A minibinder against Bouquet formation protein 4

A phenylalanine on a β-strand marked the centre of the site on Bouquet formation protein 4 from Schizosaccharomyces pombe, with nonpolar side chains and basic residues around it. A helical minibinder of 92 residues was modelled against this surface. Every structure and binding outcome described here was predicted by computation, and none was measured.

Target sequence: GSTTENEKSRSLPAERNPLYKDDTLDHTPLIPKCRAQVIEFPDGPATFVRLKCTNPESKVPHFLMRMAKDSSISATSMFRSAFPKATQEEEDLEMRWIRDNLNPIEDKRVAGLWVPPADALALAKDYSMTPFINALLEASST

Starting binder sequence: NLFEFIFEVYSPAQIEEFEEELGLMVKAFYERFLRRRKEAKDDPEKQEELDKKLKSILKKFIEYFQKFKSGGGDPDLDDFLFYFQLMFQDFI

That phenylalanine, target F63, lay beneath binder helix 4, while helix 2 reached the target loop around P61. Below, residues belong to the binder unless assigned to the target. A script made each set of replacements in the best design so far, called the working design.

(1) The first design combined Q85I and L86M in helix 4. Q85 had touched target H62, F63 and M65 and hydrogen-bonded to the F63 backbone; L86 had touched target I39, F48, M65 and V110. Adding the pair was predicted to weaken binding, and it was dropped. I85 retained only target F63, and M86 lost target I39. A β-branched isoleucine may have suited the helix poorly, although neither replacement was tested alone.

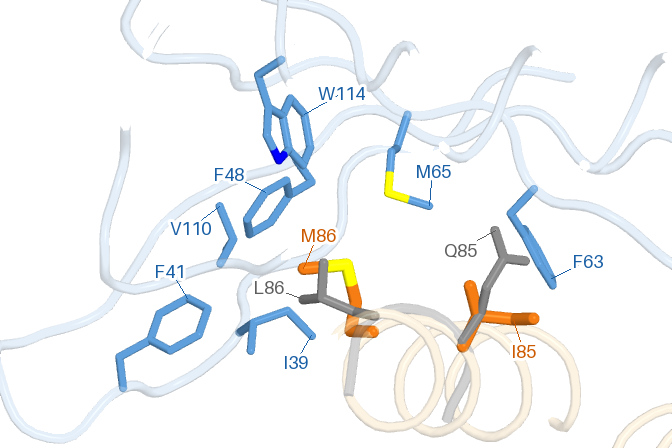
Q85I and L86M near target F48, F63 and M65, with old side chains gray, new ones orange and target residues blue. The close-ups each come from a single predicted structure, whose polar contacts are dashed; the text follows the consensus of the predictions, so the two can differ.

(2) E21Q altered a helix 2 glutamate that touched target P61 and formed a salt bridge with target K52, while L54A lay outside the interface. Predicted potency was about equal, so the working design stood. Q21 still touched the proline and hydrogen-bonded to the lysine, suggesting that a neutral polar partner sufficed.

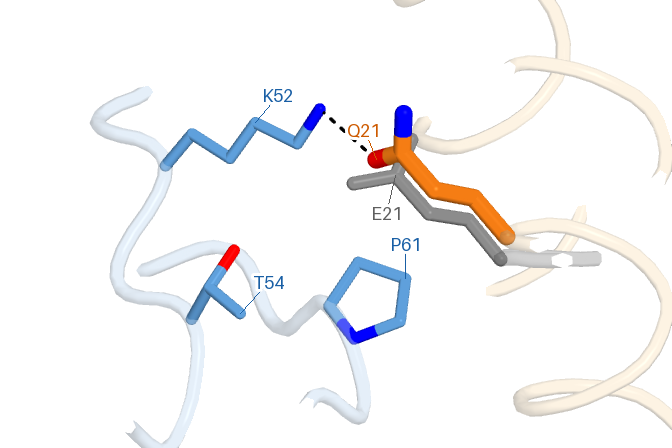
E21Q beside target K52, T54 and P61.

(3) L24M, R32F and L81F came together. L24 had rested on target K59 and V60, R32 on target R80 and E91, and L81 on target F63. The set likely disfavored complex formation and was discarded. M24 lost target V60, the salt bridge to target E91 passed to R36, and both phenylalanines merely grazed the target. Poorer packing was a plausible cause.

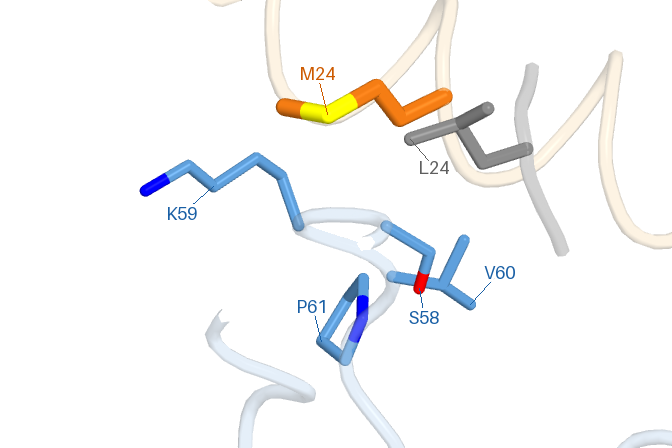
L24M against the target loop from S58 to P61.

(4) E17K, E39K and D90G replaced acidic residues. E17 had lacked a steady partner, E39 had brushed target Q88, and D90 had lain against target A111. Binding was predicted to tighten, and this became the working design. K39 formed a salt bridge with target E89, G90 skimmed target A111 and G112, and K17 sat near the like charge of target K52. Shedding carboxylates near acidic or nonpolar target surfaces may have helped, but no single replacement could be credited.

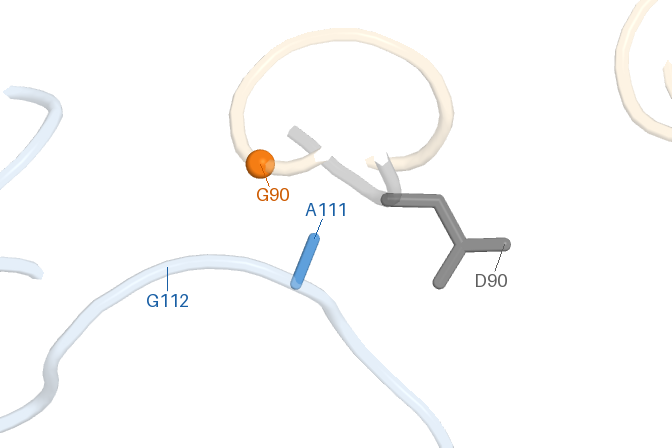
D90G beside target A111 and G112.

(5) E21W, L24E and F82M followed. E21 had paired with target K52, L24 had met target K59 and V60, and F82 had spanned target Q37, F48, R50, F63 and M65. The modelled binder was far less potent and was set aside. M82 kept those partners, whereas W21 lost the salt bridge and E24 scarcely reached target V60. This pointed tentatively to a loosened hold by helix 2.

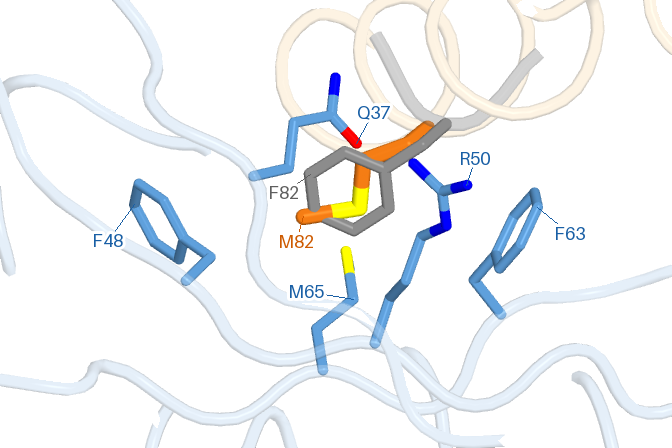
F82M among target Q37, F48, R50, F63 and M65.

(6) L86V shortened a leucine touching target F48, M65, V110 and W114, and G90Y enlarged the glycine near target A111. Complex formation was likely little affected, and neither was retained. V86 met target I39, M65 and V110, while Y90 leaned on target A111. This end of the site apparently accepted several nonpolar arrangements.

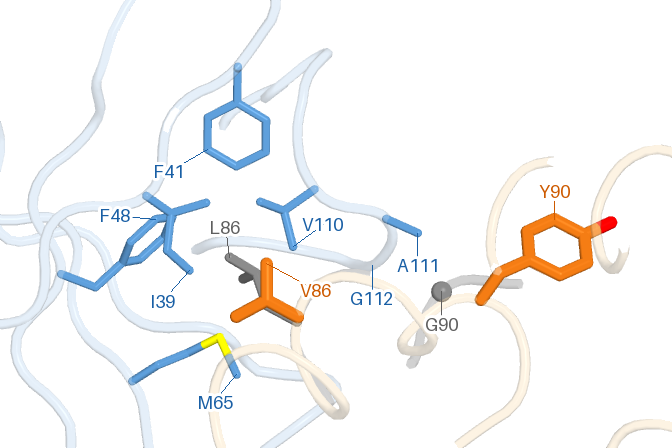
L86V and G90Y near target I39, M65, V110 and A111.

(7) K17Y removed the positive charge near target K52, and L24W replaced the leucine on target K59 and V60. Together they were expected to make binding much weaker, and were rejected. Y17 hydrogen-bonded to target K52 and W24 kept both loop partners, so the contacts did not explain the loss. Tryptophan may simply have been too bulky there.

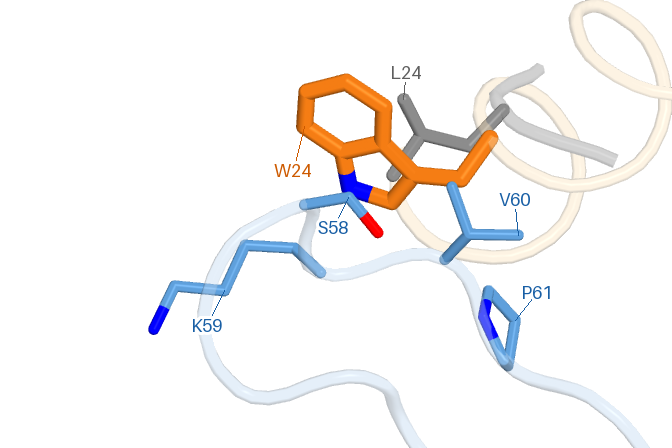
L24W beside target S58, K59, V60 and P61.

(8) F82L changed the central aromatic residue on the target strands, and I92V the terminal residue, whose backbone bonded to target R80. Computed potency stayed about the same, and the working design was kept. L82 lost target F48 but held its other partners, and V92 preserved the backbone bond. An aromatic ring at position 82 therefore seemed dispensable.

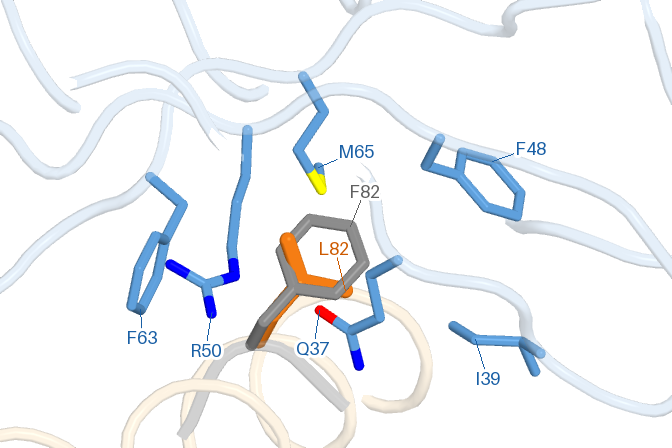
F82L among target Q37, F48, R50, F63 and M65.

(9) M25R was paired with D78M. M25 had touched target P61, while D78 had touched target F63 and formed a salt bridge with target K52. The pair likely disfavored complex formation strongly and was abandoned. Both new residues kept their neighbours, but that bridge vanished, as did the one between D76 and target R50. Removing an acid and adding a base probably suited this basic patch badly.

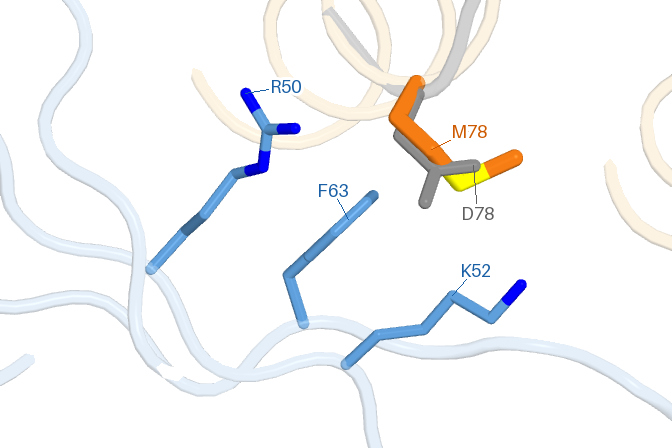
D78M near target R50, K52 and F63.

(10) E21Y and F82Y put tyrosines in place of the glutamate paired with target K52 and the phenylalanine covering the target strands. Predicted binding was far weaker, so neither was kept. Y21 had no steady partner, Y82 lost target F48, and L24 and M25 lost contacts with the target loop. As with E21W, a large ring may have unseated helix 2, though burying the Y82 hydroxyl could also have been costly.

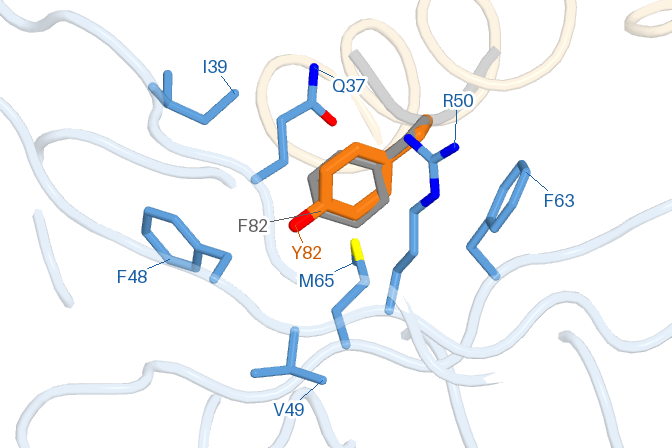
F82Y among target Q37, F48, R50, F63 and M65.

(11) Q85A and Q89L removed glutamines that had hydrogen-bonded to target H62 and F63, and to target S74 and R80, respectively. The binder was modelled as about equally potent, and was not adopted. A85 touched only target F63, while L89 lay against target M65, T76, S77, A111 and W114. Broader packing may have offset the lost hydrogen bonds.

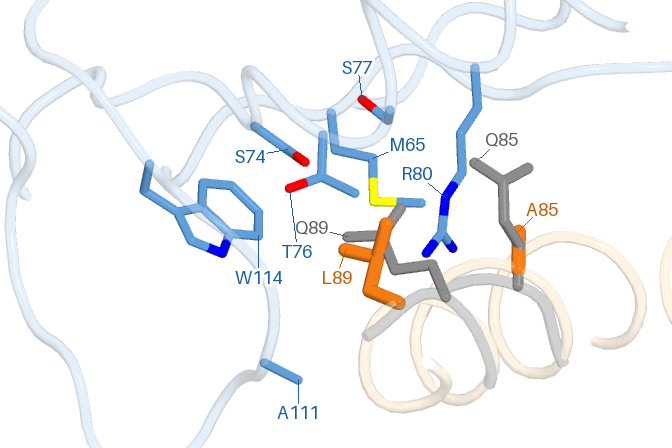
Q85A and Q89L near target M65, S74, T76 and W114.

(12) D79N, Q85H and L86K all fell in helix 4. D79 had formed a salt bridge with target R50, Q85 had bonded to target H62 and F63, and L86 had occupied the nonpolar patch around target V110. The set likely left complex formation about unchanged and was not carried forward. K86 touched only target F48, but N79 hydrogen-bonded to target R50 and H85 to the target F63 backbone, perhaps preserving enough polar pairing.

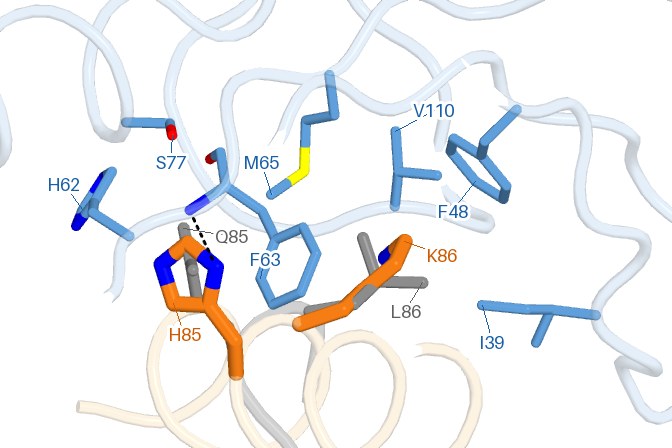
Q85H and L86K near target F48, H62, F63 and M65.

(13) K39R altered the lysine paired with target E89, and L81A trimmed the leucine on target F63. Adding them was expected to weaken binding, and the working design remained. R39 kept the salt bridge and also reached target Q88. A81 still touched target F63, but its methyl group presumably covered less of the ring.

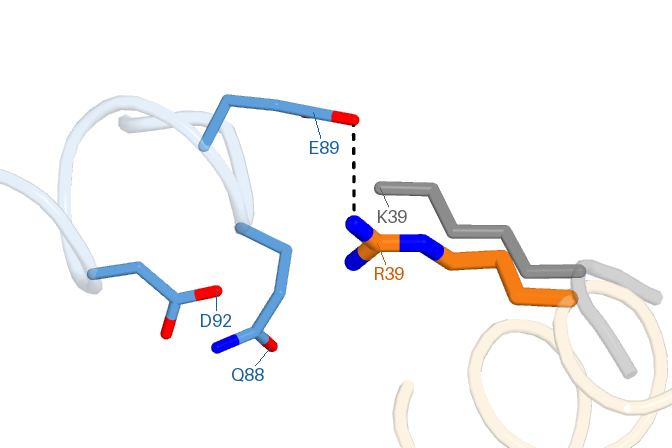
K39R beside target Q88, E89 and D92.

(14) E20R in helix 2 and F61I in helix 3 replaced residues without lasting target contacts. They were predicted to render the binder more potent, and both entered the working design. Neither new residue engaged the target, although Q89 gained target S77 and lost its backbone bond to target R80. The contacts offered no clear explanation; overall charge or internal packing may have mattered.

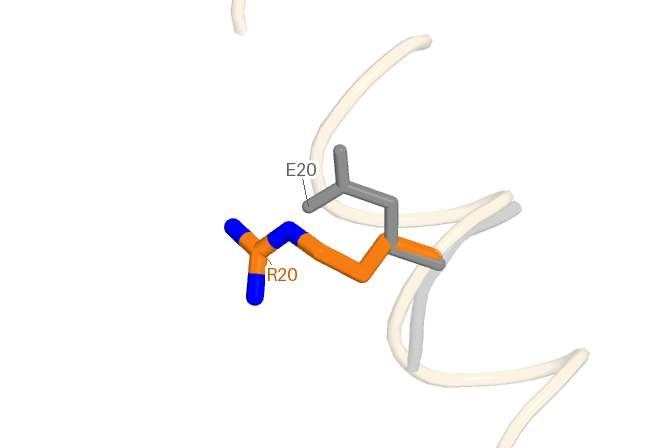
E20R, with no target residue near enough to be drawn.

(15) K39Y, L81M and I92W changed residues that had contacted target E89, F63 and R80, respectively. They likely disfavored complex formation and were dropped. Y39 exchanged its salt bridge for packing against target Q88 and E89, while M81 and W92 kept their predecessors' contacts. The cause was uncertain, but every design replacing L81 had fared worse, suggesting a preference for leucine's shape.

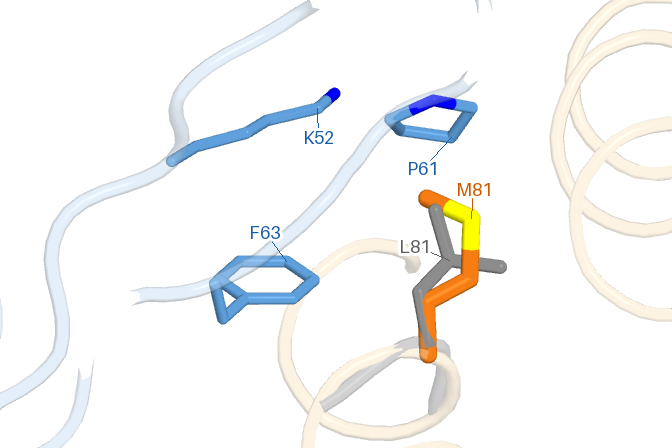
L81M near target K52, P61 and F63.

(16) K39M, E45A and Q89L were combined. K39 had paired with target E89, E45 had no regular partner, and Q89 had bonded to target S74 while touching target M65, T76 and S77. Predicted binding was little different, and the working design stood. M39 left the interface, and L89 met target T76, S77 and R80 and made a backbone bond to target G112. The K39 salt bridge was apparently either dispensable or compensated for.

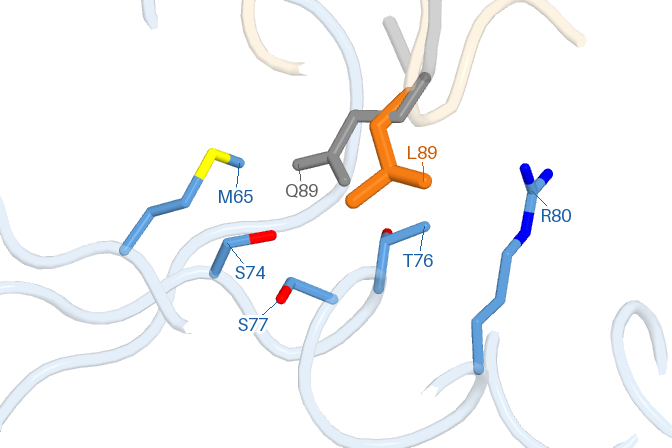
Q89L among target M65, S74, T76, S77 and R80.

The best design overall was design 14, which carried E17K, E20R, E39K, F61I and D90G. Its interface was modelled with confidence, and it was predicted to bind better than the starting binder.

Final binder sequence: NLFEFIFEVYSPAQIEKFERELGLMVKAFYERFLRRRKKAKDDPEKQEELDKKLKSILKKIIEYFQKFKSGGGDPDLDDFLFYFQLMFQGFI

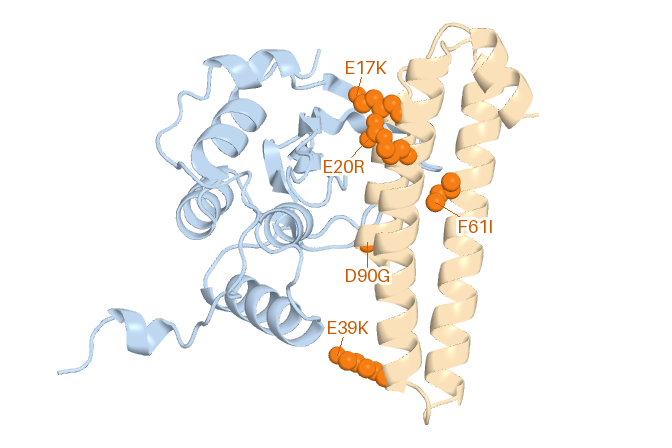
The final complex, with the target pale blue, the binder pale orange and side chains differing from the start as orange spheres.

Taken together, the predictions favored nonpolar cover over target F63 and its neighbours, with leucine at binder position 81 and phenylalanine or leucine at 82. They favored acidic or polar partners for target R50 and K52: D76, D78, aspartate or asparagine at 79, and glutamate or glutamine at 21. L24 and M25 supplied moderately sized nonpolar side chains for the target loop from K59 to P61. Positions 85, 86, 89 and 90 were more permissive, although Q85I with L86M was unfavorable.

Both predicted gains came from designs that removed peripheral acids and added basic residues while leaving the core of the interface intact. Because replacements always came in groups, individual preferences remained inferences. With that caution, the predictions argued against large aromatic residues at 21, against replacing L24 or L81, and against removing the D78 carboxylate while placing arginine at 25.